Interviewer: An aspartate on a short helix stands out at this site on the target, a Bacteroidales protein of the nitrophenyl compound nitroreductase subunit ArsF family. The binder is a nanobody, and both chains are numbered sequentially.

Target: MKKALLMLALAMGMFSCSTKSTETQTDQAQVAENVKDHVELVYFHGKQRCITCRAIEKYSQEVVDSLVTSGVPADELTFNVVDINENEAMADSYEVIGSSLYLVKFDNGQETRDNLTEFGFGYAKNKPDVFKQGLTDKIKTALK

Starting binder: EVQLVESGGGLVQAGGSLRLSCVASGIILSGRINAWYRQPPGNERDWVATIVNDMIGYADSVKGRFTVSRDNAKNTLYLQMNSLEPEDTATYYCWDQKSRIWGQGTLVTVSS

How do they meet?

Designer: All structures and binding outcomes here are predictions from modeled complexes, not measurements. That aspartate, Asp75, hydrogen-bonds to binder Tyr37 and lies against binder Trp95. Nearby, binder Ile33 and Thr50 rest on the target's helical Val68.

Interviewer: Does the p.Ala35Leu variant, in CDR1, gain or lose affinity?

Designer: It is predicted to lose affinity. The alanine only grazes target Ala74, and with leucine the complex cannot be placed reliably. There may be little room for a larger side chain.

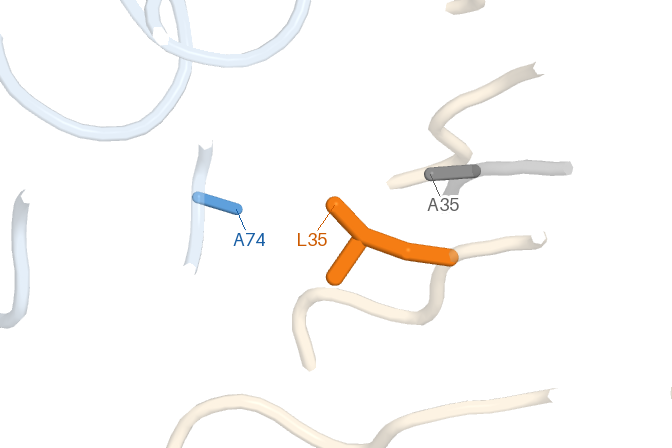
The p.Ala35Leu replacement near target Ala74, with the old side chain gray, the new one orange and target residues blue. In every panel, a dashed line is a polar contact in that particular model; a bond that most other predictions lack is treated as absent in the text.

Interviewer: Assume p.Ile33Tyr, also in CDR1. Is binding predicted to drop?

Designer: Yes, it is. Isoleucine makes a nonpolar contact with target Val68, whereas tyrosine leaves the docking uncertain. Its long, polar-tipped ring may fit that surface poorly.

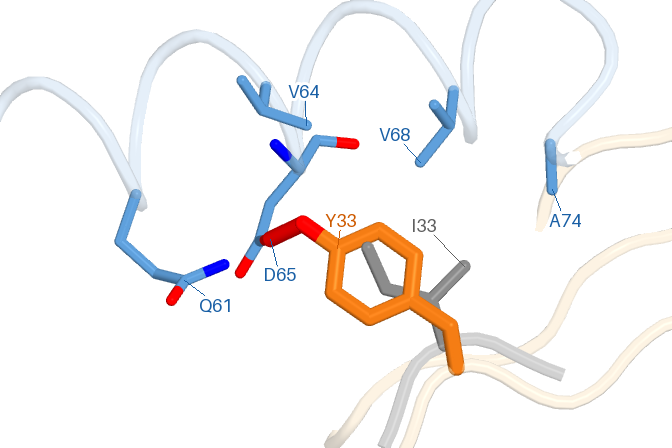
The p.Ile33Tyr replacement with target Val64, Asp65 and Val68.

Interviewer: Is p.Trp95Ile + p.Arg100Lys, in CDR3, worth pursuing?

Designer: Not for binding, which is predicted to stay about level. Tryptophan covers target Ala74 and Asp75, while isoleucine just brushes Asp75. Lysine forms a salt bridge with target Glu40, which arginine scarcely reaches. A loss and a gain might cancel, or neither may matter much. The starting design remains the incumbent.

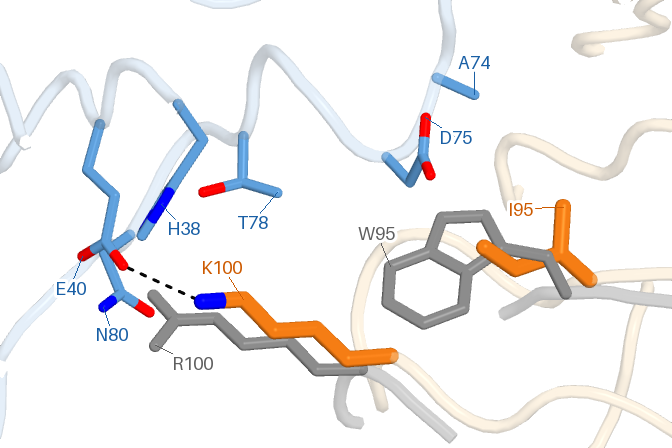
The p.Trp95Ile + p.Arg100Lys replacements with target Glu40, Ala74, Asp75 and Thr78.

Interviewer: How would binding shift with p.Gly57Asp in CDR2?

Designer: It would likely weaken. Glycine sits at the edge of target Thr69, and aspartate gives no dependable arrangement. Adding bulk and charge so near the helix could be the problem.

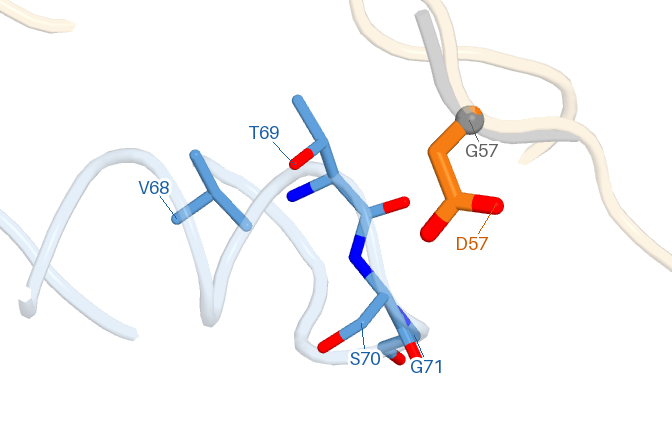
The p.Gly57Asp variant laid onto the earlier pose, near target Thr69 and Ser70.

Interviewer: Does p.Ile33Asp gain or lose affinity?

Designer: It loses predicted affinity, with no trustworthy binding geometry. A carboxylate is a poor substitute for hydrocarbon against target Val68. Taken with tyrosine, this suggests the position prefers a compact, nonpolar side chain.

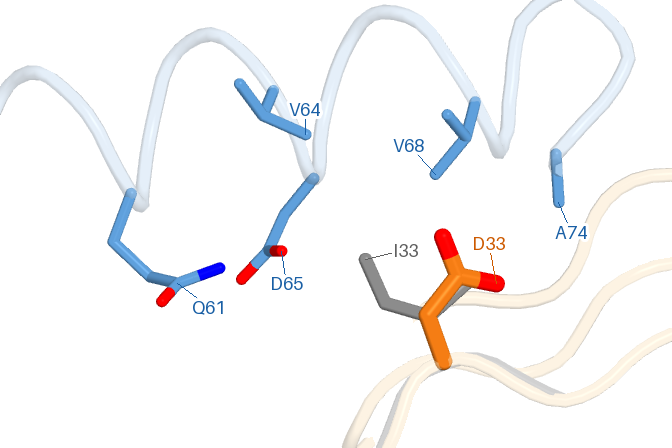
The p.Ile33Asp variant laid onto the earlier pose, near target Asp65 and Val68.

Interviewer: Suppose p.Trp95His is introduced. Does predicted binding drop?

Designer: No, it stays roughly level. Histidine keeps the contact with target Asp75 and gives up Ala74, so the full tryptophan ring seems dispensable. The incumbent stands.

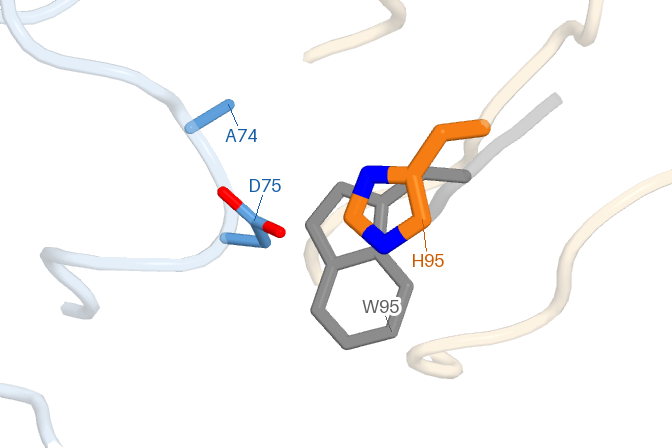
The p.Trp95His replacement beside target Ala74 and Asp75.

Interviewer: Is p.Gln97Asn, in CDR3, worth pursuing?

Designer: Yes, it is predicted to bind better and becomes the incumbent. Glutamine hydrogen-bonds to the backbone of target Leu77 and lies against Thr78. Asparagine keeps those contacts and also bonds to the Ala74 backbone. Being one carbon shorter, it apparently positions its amide to link the target's helix and strand.

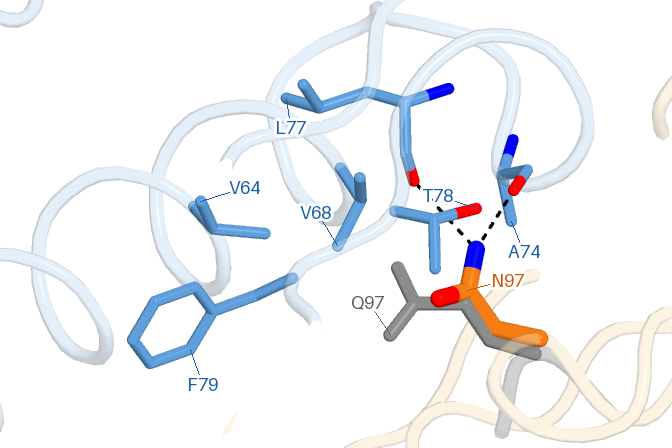
The p.Gln97Asn replacement with target Ala74, Leu77 and Thr78.

Interviewer: How would binding shift with p.Ala35Ile?

Designer: It would probably weaken sharply. Alanine's light touch on target Ala74 gives way to an unsettled complex. As with leucine, crowding is plausible, and branching next to the backbone may aggravate it.

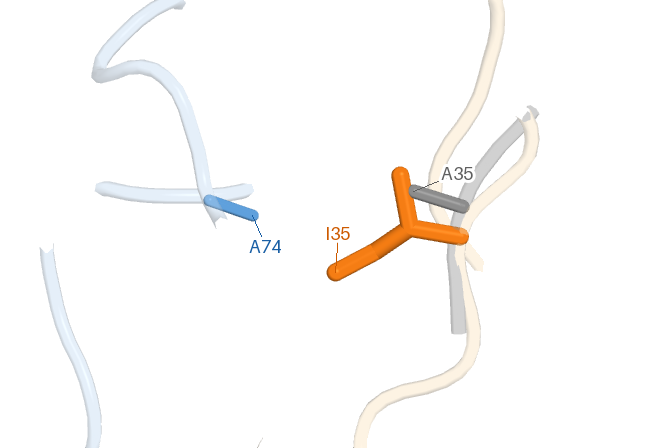
The p.Ala35Ile replacement near target Ala74.

Interviewer: Does p.Arg100Trp gain or lose affinity?

Designer: The prediction is a loss. In the incumbent, arginine now lies against target His38 and hydrogen-bonds to Thr78 and the Asp75 backbone. Tryptophan touches the same residues without those bonds. Binder Asn97 picks up a bond to Thr78, but that seems insufficient compensation.

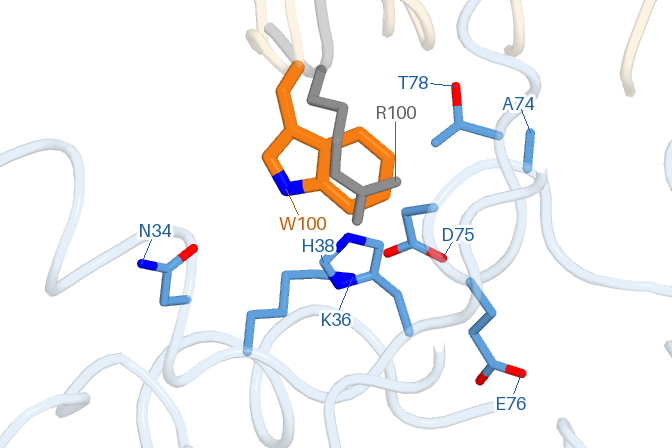
The p.Arg100Trp replacement with target His38, Asp75 and Thr78.

Interviewer: Assume p.Thr50Val in CDR2. Is binding predicted to drop?

Designer: Yes, the model has it falling. Threonine both touches target Val68 and hydrogen-bonds to its backbone. Valine, nearly the same shape, contacts Val68 and Thr69 but cannot make that bond, which points to the hydroxyl as the valuable part.

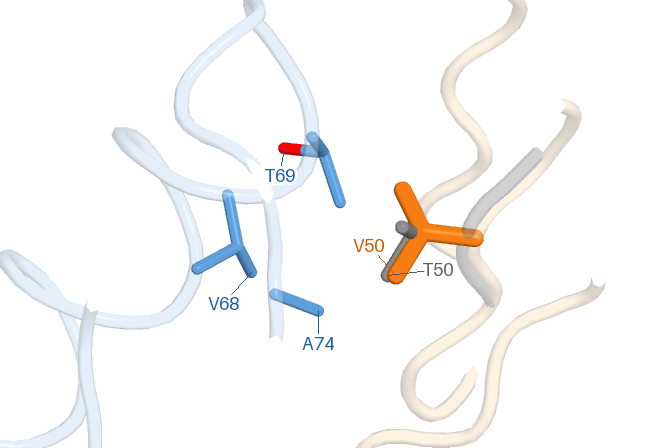
The p.Thr50Val replacement near target Val68 and Thr69, with the old binder laid onto the new pose.

Interviewer: Is p.Thr50Leu + p.Gly57Pro worth pursuing?

Designer: No, predicted binding is far worse, and no convincing pose emerges. Leucine removes the hydroxyl that bonds to target Val68, while proline constrains the binder's backbone near target Thr69. Either or both could be responsible.

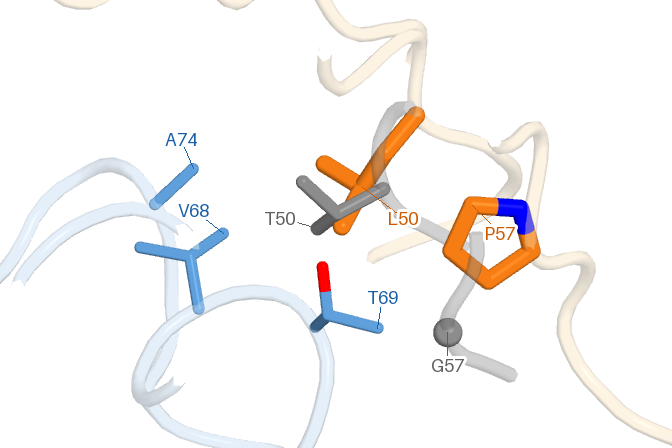
The p.Thr50Leu + p.Gly57Pro replacements near target Val68 and Thr69.

Interviewer: How would binding shift with p.Asn97Ser?

Designer: It would likely weaken. Serine retains the bond to the target's Ala74 backbone but loses Leu77 and Thr78, and binder Thr50 loses its bond to target Val68. Serine appears too short to span the site as asparagine does.

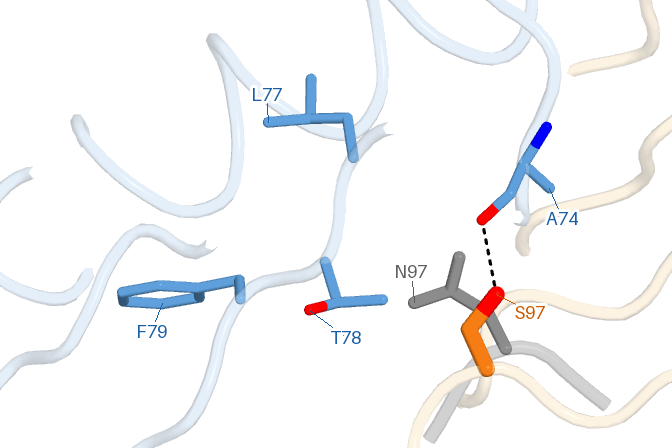
The p.Asn97Ser replacement with target Ala74, Leu77 and Thr78.

Interviewer: Does p.Ile56Thr, in CDR2, gain or lose affinity?

Designer: It gains predicted affinity and becomes the incumbent. Both side chains only skim target Thr69, so the contacts don't explain the gain. A smaller, polar residue may simply suit this edge of the interface.

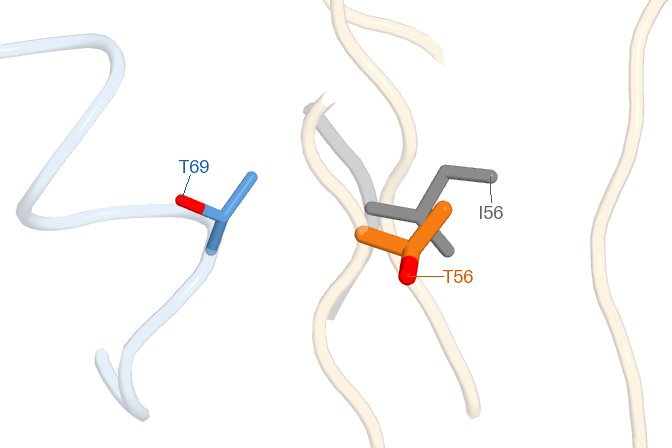
The p.Ile56Thr replacement near target Thr69.

Interviewer: Suppose p.Arg100Gly is introduced. Does predicted binding drop?

Designer: Yes, steeply. Arginine's contacts with target His38, Asp75 and Thr78 vanish, and glycine makes no lasting contact of its own. Tryptophan at least preserves packing, so both reach and hydrogen bonding seem to count.

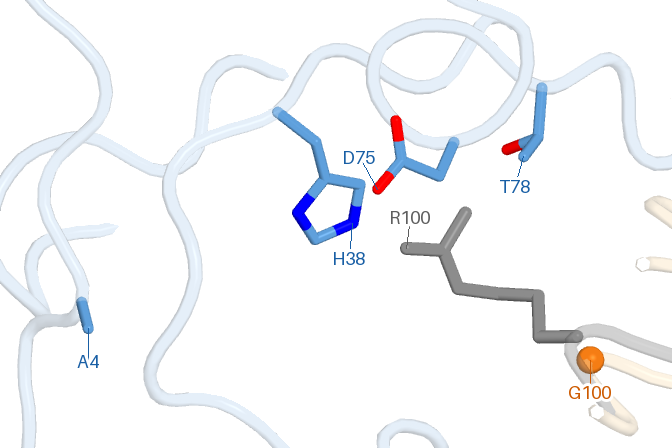
The p.Arg100Gly replacement with target His38, Asp75 and Thr78.

Interviewer: Is p.Asn34Met + p.Thr56Ser worth pursuing?

Designer: Yes, it is expected to bind better and takes over as incumbent. Binder position 34, in CDR1, has no persistent target contact either way, and serine, like threonine, merely grazes target Thr69. The contacts offer no explanation, and neither replacement can be credited alone.

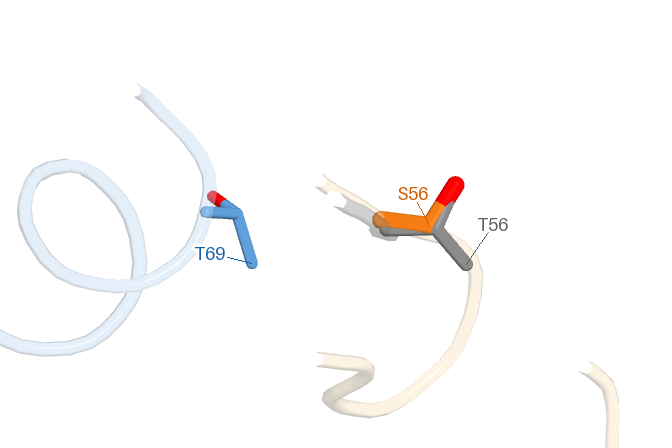
The p.Thr56Ser replacement near target Thr69.

Interviewer: How would binding shift with p.Val52Lys in CDR2?

Designer: It would probably weaken. Valine rests against target Asp65, and lysine keeps that contact while adding a salt bridge. The pairing may not repay the cost of stripping water from the charges and restraining a flexible side chain.

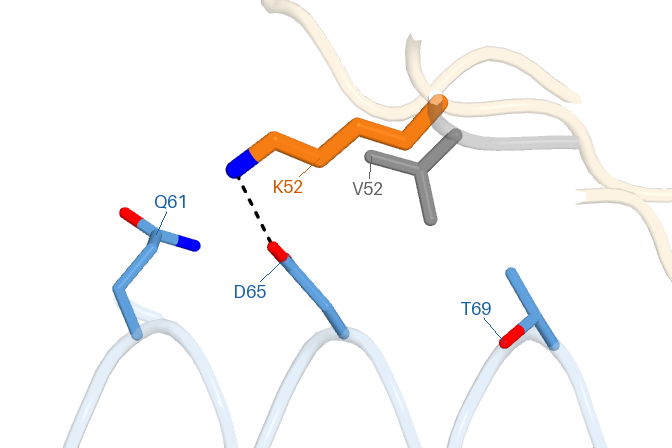
The p.Val52Lys replacement with target Gln61, Asp65 and Thr69.

Interviewer: Which design comes out best?

Designer: The one carrying p.Asn34Met + p.Ile56Ser + p.Gln97Asn. Its predicted binding is far better than the starting design's, though its modeled interface is only moderately certain.

Final binder: EVQLVESGGGLVQAGGSLRLSCVASGIILSGRIMAWYRQPPGNERDWVATIVNDMSGYADSVKGRFTVSRDNAKNTLYLQMNSLEPEDTATYYCWDNKSRIWGQGTLVTVSS

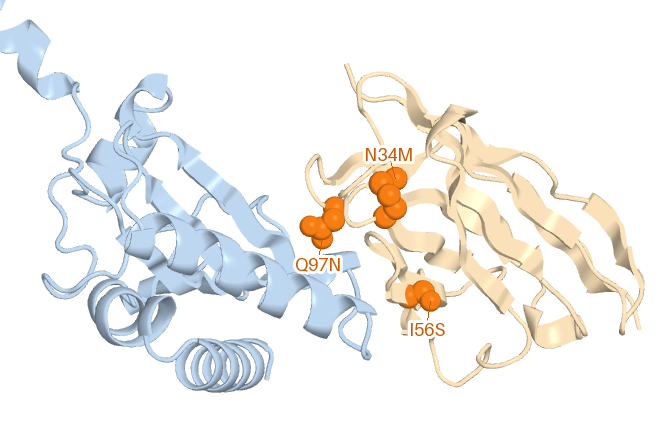
The final complex, with the target pale blue, the binder pale orange and side chains that differ from the start as orange spheres.

Interviewer: What does this target want from a binder?

Designer: The predictions favor well-placed hydrogen bonds to its backbone. That means a short amide at binder position 97 for target Ala74 and Leu77, a hydroxyl at 50 for Val68, and arginine at 100 for Asp75, with further contacts to His38 and Thr78. Binder Tyr37 also bonds to target Ala74 and Asp75, while binder Trp47 covers target Gly71 and Pro73 and binder Met55 meets target Asp65 and Thr69, though these go untested.

Around those anchors, the models prefer compact nonpolar residues at binder 33 and 52, alanine at 35, glycine at 57 and a small polar residue at 56, while 95 tolerates a smaller ring. They argue against adding bulk at 35 or 57, trading hydrogen bonds for packing, and assuming that a new salt bridge will help.